Minibinder mutations at the surface of ScpB

The binder covers a largely helical surface, with neighbouring loops and a stretch near the end of the chain, on the SMC-Scp complex subunit ScpB from Acetilactobacillus jinshanensis. Every complex described here is modelled, and every binding outcome is a prediction drawn from those models rather than a measurement.

Target sequence: MREDSLVITKCARVEGLLYVTGDTGLTVNQLVSVTSLSKNRIELSLKKLNQRFSNDDDCPFQLLNIHGRYQLITKKALNVDIQRYFKNTHTSILTSAALETLTIIAYNQPVTRIEVDDIRGVNSSVTIEKLLRQKLIKKAGRKKTLGNPIMFKTTDEFLNLFGLKNIKQLPKIKK

Starting binder sequence: SKLYRDAAEFLRAYLDFKAAKARAEEAGGPTPESEIALSHLRRVARKYPDLLEGIHEMVERAVQ

Folding the sequences together gives this model.
Amino acid sequence: MREDSLVITKCARVEGLLYVTGDTGLTVNQLVSVTSLSKNRIELSLKKLNQRFSNDDDCPFQLLNIHGRYQLITKKALNVDIQRYFKNTHTSILTSAALETLTIIAYNQPVTRIEVDDIRGVNSSVTIEKLLRQKLIKKAGRKKTLGNPIMFKTTDEFLNLFGLKNIKQLPKIKK
Amino acid sequence: SKLYRDAAEFLRAYLDFKAAKARAEEAGGPTPESEIALSHLRRVARKYPDLLEGIHEMVERAVQ
Repeated sequence: MREDSLVITKCARVEGLLYVTGDTGLTVNQLVSVTSLSKNRIELSLKKLNQRFSNDDDCPFQLLNIHGRYQLITKKALNVDIQRYFKNTHTSILTSAALETLTIIAYNQPVTRIEVDDIRGVNSSVTIEKLLRQKLIKKAGRKKTLGNPIMFKTTDEFLNLFGLKNIKQLPKIKK
Repeated sequence: SKLYRDAAEFLRAYLDFKAAKARAEEAGGPTPESEIALSHLRRVARKYPDLLEGIHEMVERAVQ
């Protein structure tokens, strides 16, 4: 009886898909499409995963949700180990998408997400949240336009990453 | 736009060189990795001579 065929739970299927997609993540609709599970079952699985991750100190992961896009990421408690790893290896922690977004913010700050999206031609919500978590950008007030959207600017950690004393040392783009 | 992608290409090469240089300093001096990264950074800087003001100054500061 205990020697059943390999069986995998709905939660495990969702977790595995989030693992494979990495920092791209997946929406509920994408998870529905890939798994053929109902929206309600996907949402329940995500809730169960989040509860298990939060309640299990042996679990290194947490679930990040940015505007309905879910990612599997490491817990904050691992940040020291991760920072040491990247300091001692050839691996960069900035993806091409994150660096493009960071570049746009650095040269147009203070800037809103919509303004960044217009320049990139794609949605930047995920990359902005990652840059906020990495402390490379910060909120810089709200723009006095319809909706009063949050603006972003670079930080001292950005200057340290690039070895700059101040933002004026960043080469100026000739427009 | 192409402008910001080109700037990001330079900044990528810059960060890659700084990381390689930091590893080289821990290893006691220049390595093949750091020399390749510097050569690439200088090539990208020359590729965009009119895109960015002060690009060569930024490269030389990183070399120091």

The binder has 64 residues, so any higher residue number belongs to the target. Its first helix lies across target residues including L99, T103, Y107 and F162, while the end of its second helix, the following loop and its third helix meet the target from Q169 to K174. Each trial changes the parent, meaning the best design so far, and only a mutation predicted to improve binding is carried forward.

Does the L11I variant enhance binding to the target?

Prediction: No, it reduces binding. In the first helix, isoleucine rests against target T103 and F162 as leucine does, but binder K18 loses touch with F162, and binder E33 with H90. Isoleucine branches close to the backbone, which may suit this helical site less well.

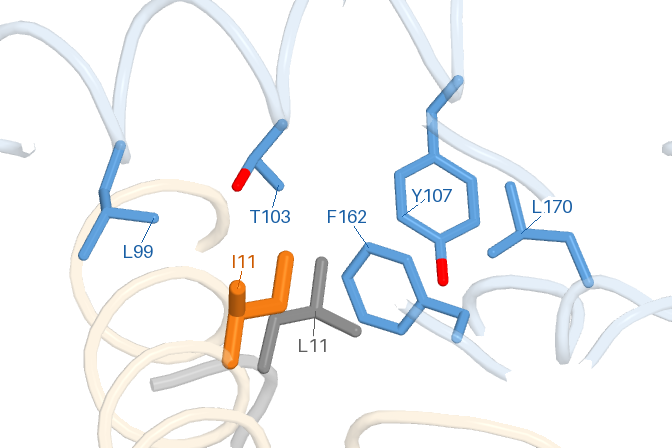
L11I near target L99, T103, Y107 and F162, with the old side chain gray, the new one orange and target residues blue. Here and below, any dashes link polar atoms that lie close in one sampled model; only those that persist from model to model count as bonds in the text.

Is the M58R variant expected to keep, gain or lose binding?

Prediction: It is likely to lose some binding. Arginine preserves this third-helix position's contact with target P171 and adds a hydrogen bond to the Q169 backbone, while binder K18 and R23 lose their contacts with F162 and H90, respectively. A charged group may be a poorer neighbour for the nonpolar proline ring than methionine is.

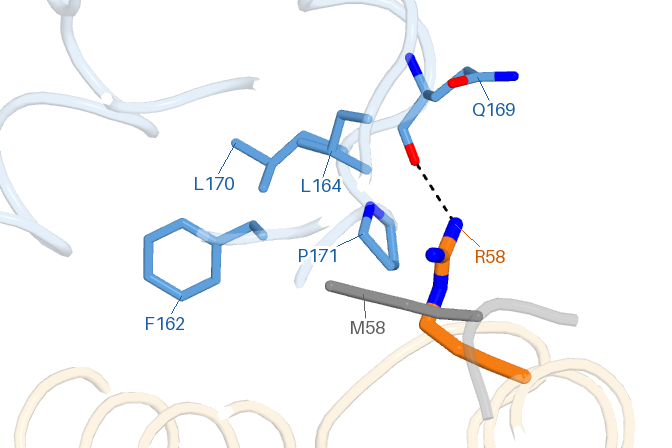
M58R among target F162, L164, Q169 and P171.

Is the G54L variant an improvement over the parent?

Prediction: No, it is a large step backward. The loop glycine only grazes target P171, whereas leucine presses against it. However, binder L52 loses its own contact with P171, and binder L51 its backbone hydrogen bond to K174. Glycine's small size and backbone freedom probably let this loop lie along the target in a way leucine cannot.

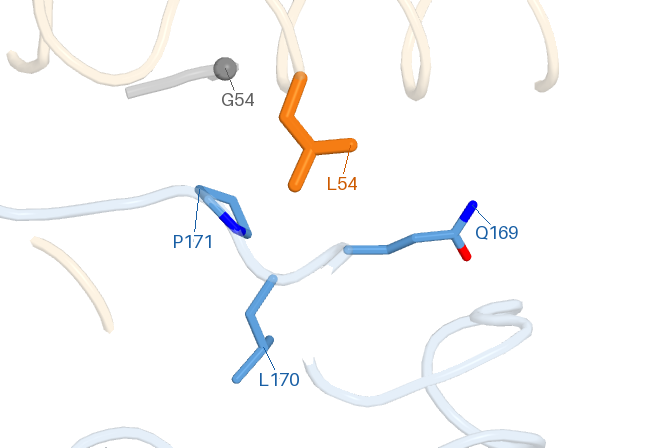
G54L beside target Q169, L170 and P171.

Does R23K favour binding or disfavour it?

Prediction: Neither, it seems. Arginine in the first helix touches target T89 and H90, hydrogen bonding to the T89 backbone and to H90. Lysine merely brushes N88, and binder D16 replaces E33 against H90. These polar contacts apparently contribute little.

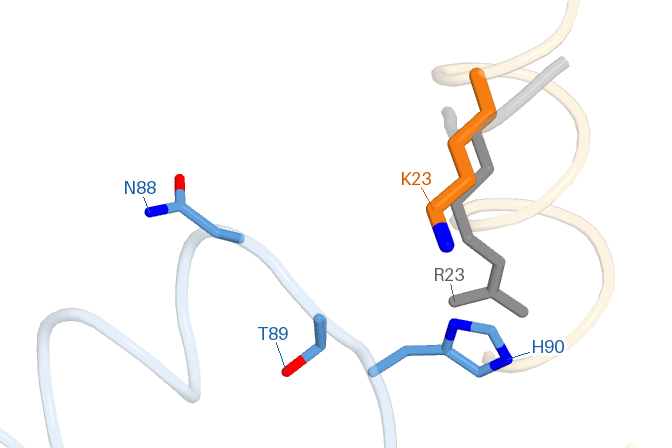
R23K beside target N88, T89 and H90.

What is the effect of L11M on binding?

Prediction: Neutral, with binding about the same. Methionine keeps target F162 and reaches L99 and Y107, but gives up T103. Elsewhere, binder R5 meets E100 and hydrogen bonds to H90 disappear. The flexible side chain seems to exchange one set of nonpolar contacts for another of similar worth.

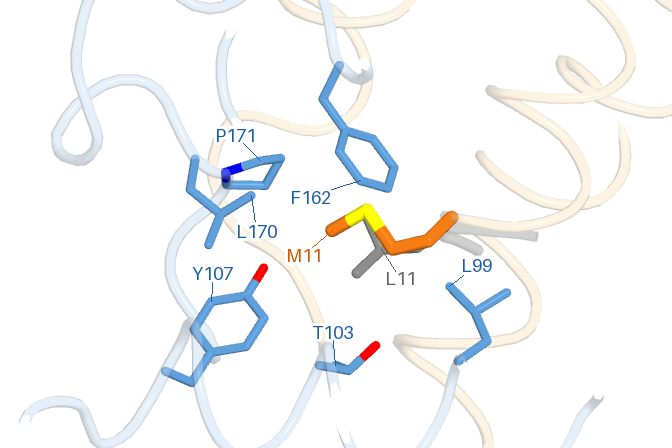
L11M among target L99, T103, Y107 and F162.

Does L11F reduce how well the binder holds onto the target?

Prediction: No, the hold becomes firmer. Phenylalanine retains target T103 and F162 and adds Y107. Binder L3 also meets K175 and A8 meets E100, although K18 lets go of F162 and R23 of H90. A broad, rigid ring plausibly fills the space between the target's aromatic residues better than leucine, isoleucine or methionine. L11F joins the parent.

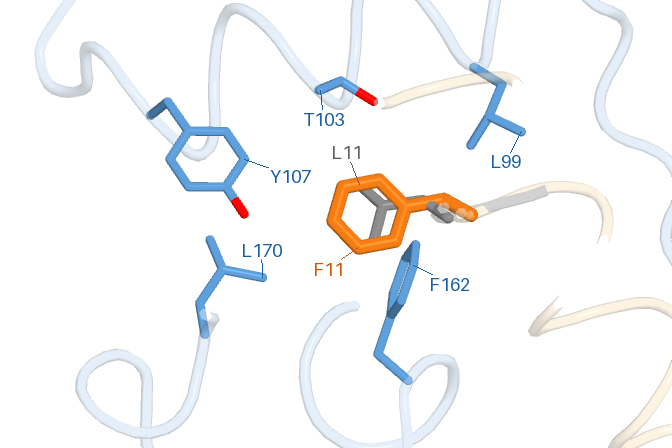
L11F among target L99, T103, Y107, F162 and L170.

Does the D16N variant enhance binding?

Prediction: No, binding is essentially unaltered. Neither aspartate nor asparagine makes a lasting target contact from this first-helix position, which may be why removing the charge matters little. New contacts of binder Y4 with T103 and F11 with L170 bring no evident benefit.

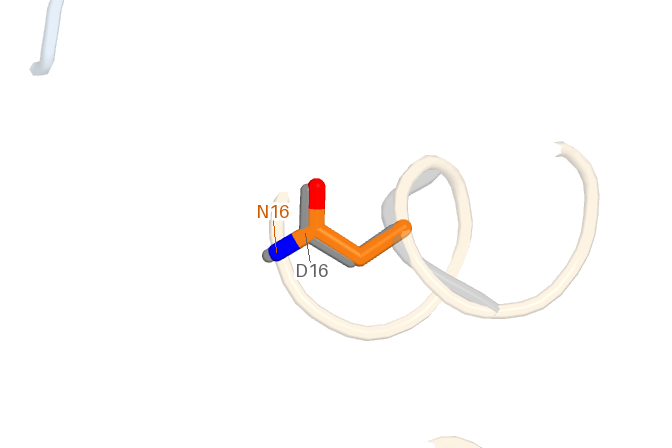
D16N, with no target residue close enough to be drawn.

Should the A22L variant keep, gain or lose binding?

Prediction: It is likely to keep it. Alanine in the first helix has no consistent partner, and leucine only just reaches target K87. The added nonpolar bulk probably sits too far out to be buried.

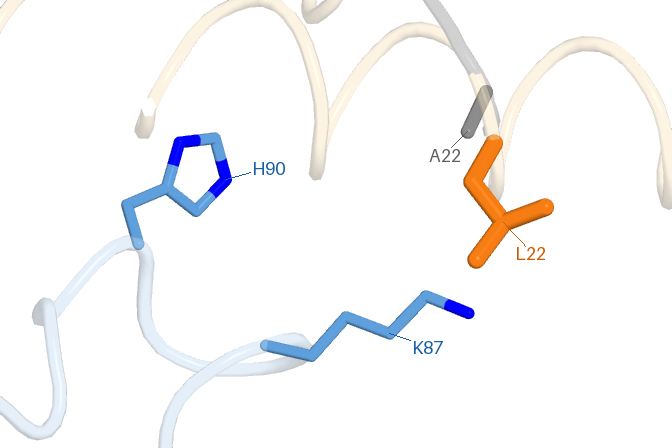
A22L near target K87 and H90.

Does the A7I variant bind better than the parent?

Prediction: Yes, it is an improvement. Alanine, one helical turn from binder F11, scarcely reaches target T103 and I173. Isoleucine settles against both and against Y107. Binder Y4 also gains T103 and F11 gains L170, while L3 loses K175. The larger nonpolar side chain appears to fill a gap between the target's helix and its terminal stretch. The parent now carries A7I+L11F.

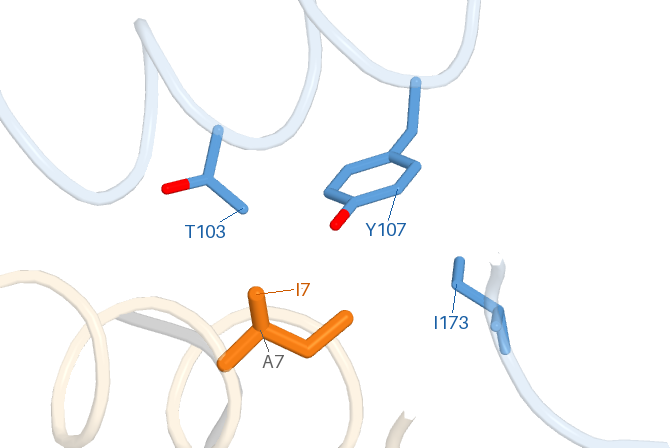
A7I among target T103, Y107 and I173.

Is binding favoured or disfavoured by R23Y?

Prediction: Neither, apparently. In this parent's model, arginine again touches and hydrogen bonds to target H90, whereas tyrosine only skims N88. Binder D50 gains a salt bridge with K174 elsewhere. The aromatic ring seems to find no useful surface at this edge of the interface.

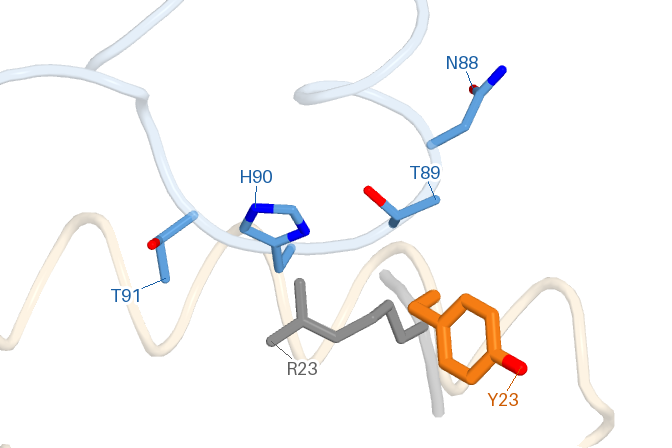
R23Y beside target N88, T89, H90 and T91.

How is the effect of L51E on binding best described?

Prediction: Neutral, as binding hardly changes. At the end of the second helix, both residues form a backbone-to-backbone hydrogen bond with target K174. That bond needs no particular side chain, which may explain the tolerance. Added contacts of binder I55 with P171, and M58 with F162 and L164, yield no clear gain.

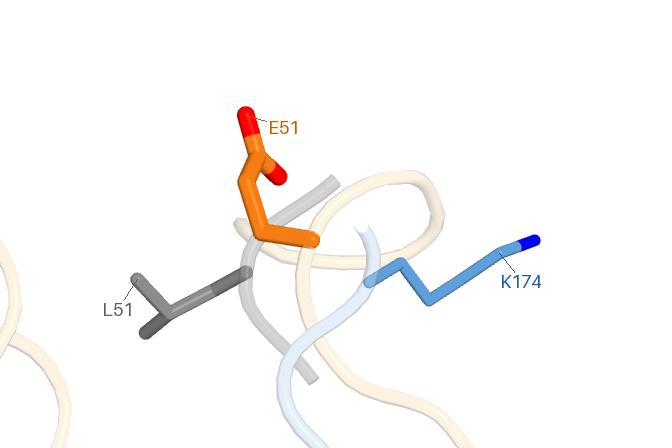
L51E beside target K174.

Does R23L loosen the binder's hold on the target?

Prediction: No, the hold is about the same. Leucine cannot make arginine's hydrogen bond to target H90, but lies against H90 and N88, and binder D50 forms a salt bridge with K174. Nonpolar contact seems worth no more here than polar contact.

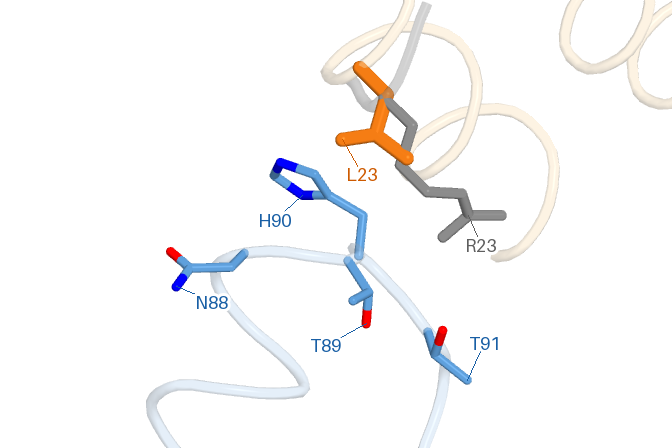
R23L beside target N88, T89, H90 and T91.

Does the P49E variant enhance binding to the target?

Prediction: Yes, it enhances binding. Proline, late in the second helix, makes only glancing contact with target K174, while glutamate hydrogen bonds to it through its own backbone. Binder M58 gains F162, and Y4 loses I173. Removing proline's constraint may let the backbone sit more favourably. A negative charge near lysine could also help, although no salt bridge appears. The parent becomes A7I+L11F+P49E.

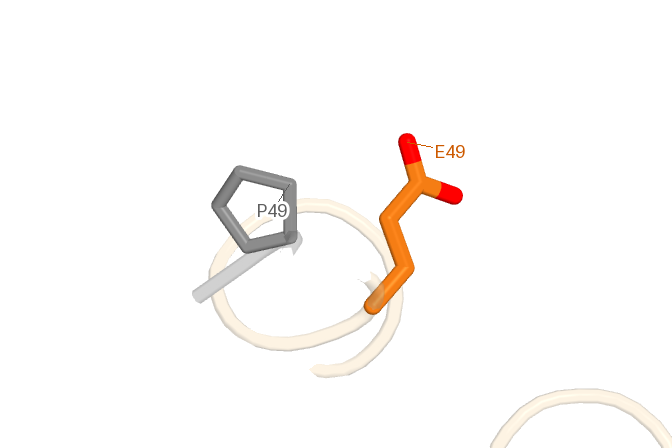
P49E, with no target residue close enough to be drawn.

Is the Y4R variant expected to keep, gain or lose binding?

Prediction: It is likely to lose some binding. Early in the first helix, tyrosine nestles against target T103, I104, Y107 and I119 and hydrogen bonds to N108. Arginine keeps I104 and I119, forms a salt bridge with E100 and hydrogen bonds to the backbones of I119 and R120. However, it gives up T103, Y107 and N108, and binder R5 loses E100. The new polar links apparently cannot replace the fit of the ring and its hydroxyl.

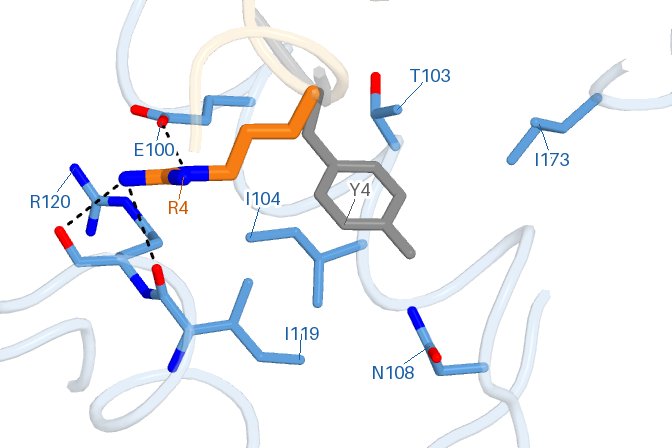
Y4R among target E100, T103, I104, N108, I119 and R120.

Is R23K, made in the present parent, an improvement?

Prediction: No, it is on par. Arginine now only grazes target H90, and lysine has no stable contact. The swap preserves the charge and seems to have little to disturb.

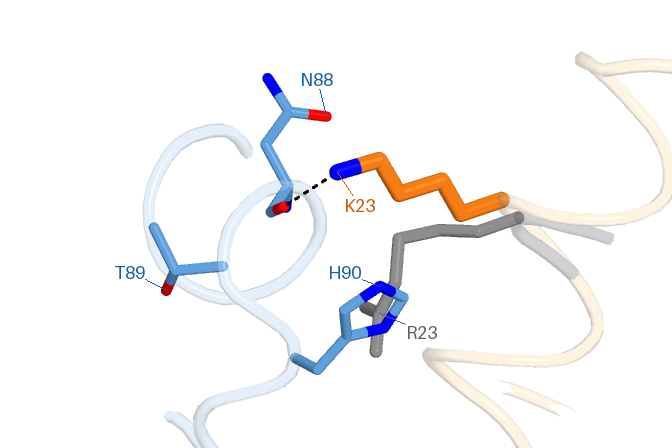
R23K near target N88, T89 and H90.

Does K18A favour binding or disfavour it?

Prediction: Neither, it seems. Lysine in the first helix lightly touches target N160, L161 and G163, and alanine falls short of them. Such marginal contacts from a long, flexible side chain probably add little.

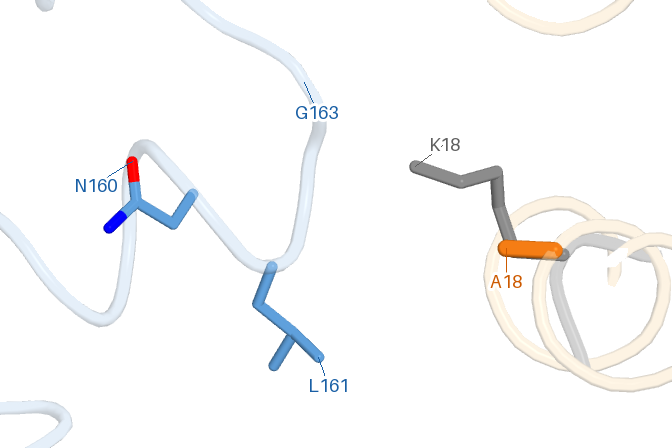
K18A near target N160, L161 and G163.

What effect does D50Y have on binding?

Prediction: A neutral one. Aspartate and tyrosine both just brush target K174 from the second helix. Neither the charge nor the ring appears to matter much, consistent with the lack of predicted gain in earlier trials where D50 forms a salt bridge.

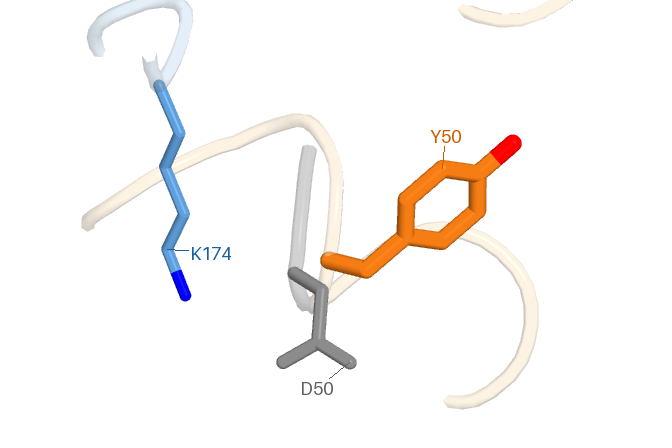
D50Y beside target K174.

Does R23S weaken the binder's hold on the target?

Prediction: No, the hold is essentially unaffected. Serine touches and hydrogen bonds to target H90, which the parent's arginine hardly reaches. At the rim of an interface water competes for such bonds, which may explain why making or losing this one changes so little.

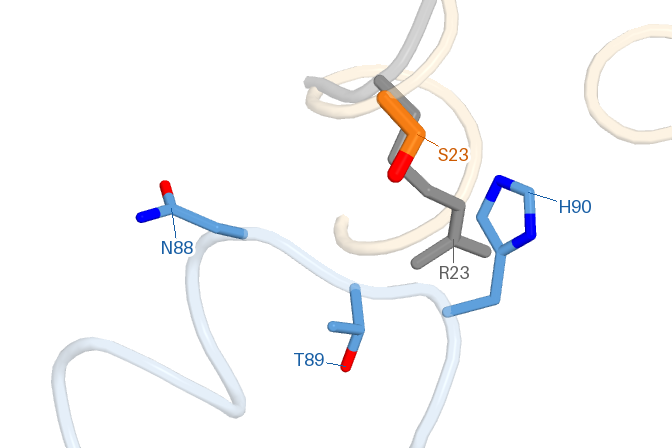
R23S beside target N88, T89 and H90.

Does the R61N variant enhance binding?

Prediction: No, binding is about the same. Arginine in the third helix makes faint contact with target G163, L164 and Q169, and the shorter asparagine makes none that persists. Binder R5 gains a salt bridge with E100 elsewhere. Position 61 appears peripheral in this parent.

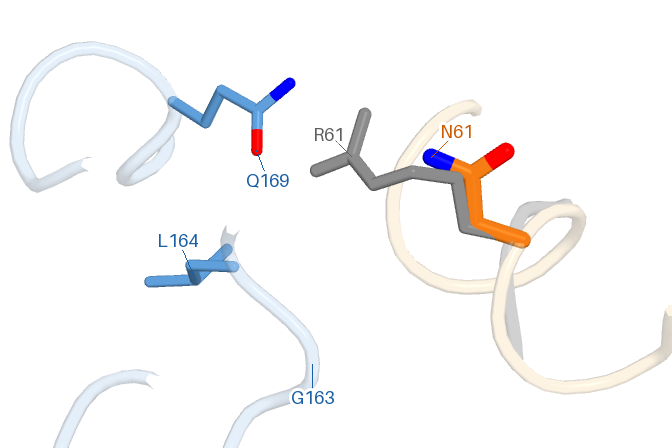
R61N near target G163, L164 and Q169.

The best design overall carries A7I+L11F+P49E. It is predicted to bind far better than the starting design, and its interface is modelled with confidence.

Final binder sequence: SKLYRDIAEFFRAYLDFKAAKARAEEAGGPTPESEIALSHLRRVARKYEDLLEGIHEMVERAVQ

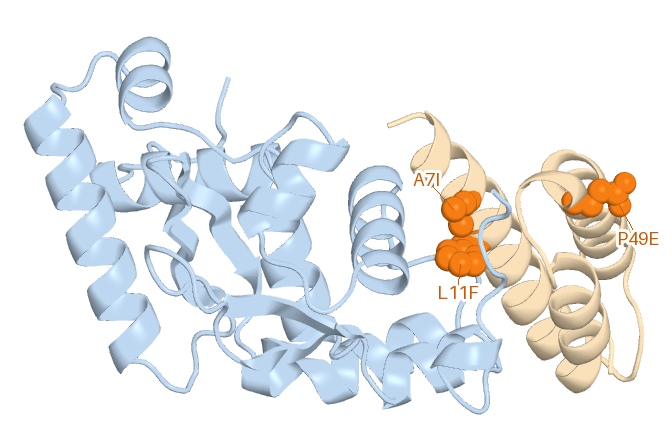
The whole final complex, with the target pale blue, the binder pale orange and the side chains of A7I+L11F+P49E as orange spheres.

The predictions favour a first helix that fills the largely nonpolar surface around target T103, Y107, F162 and I173. Of the residues tried, that means tyrosine at binder position 4, with its hydrogen bond to N108, isoleucine at 7 and phenylalanine at 11. Binder R12, Y14 and L15 extend this face in the model, though no trial tests them.

Along target P171 to K174, the predictions favour backbone hydrogen bonds from binder positions 49, 51 and 53, with glutamate rather than proline at 49, glycine at 54 and nonpolar methionine at 58. They argue against arginine at 4 or 58, isoleucine at 11 and, most strongly, a bulky leucine at 54. The mutations tried at 16, 18, 22, 23, 50, 51 and 61 leave predicted binding about the same, so close nonpolar fit in the centre and a well-placed backbone appear to count for more than extra contacts at the rim.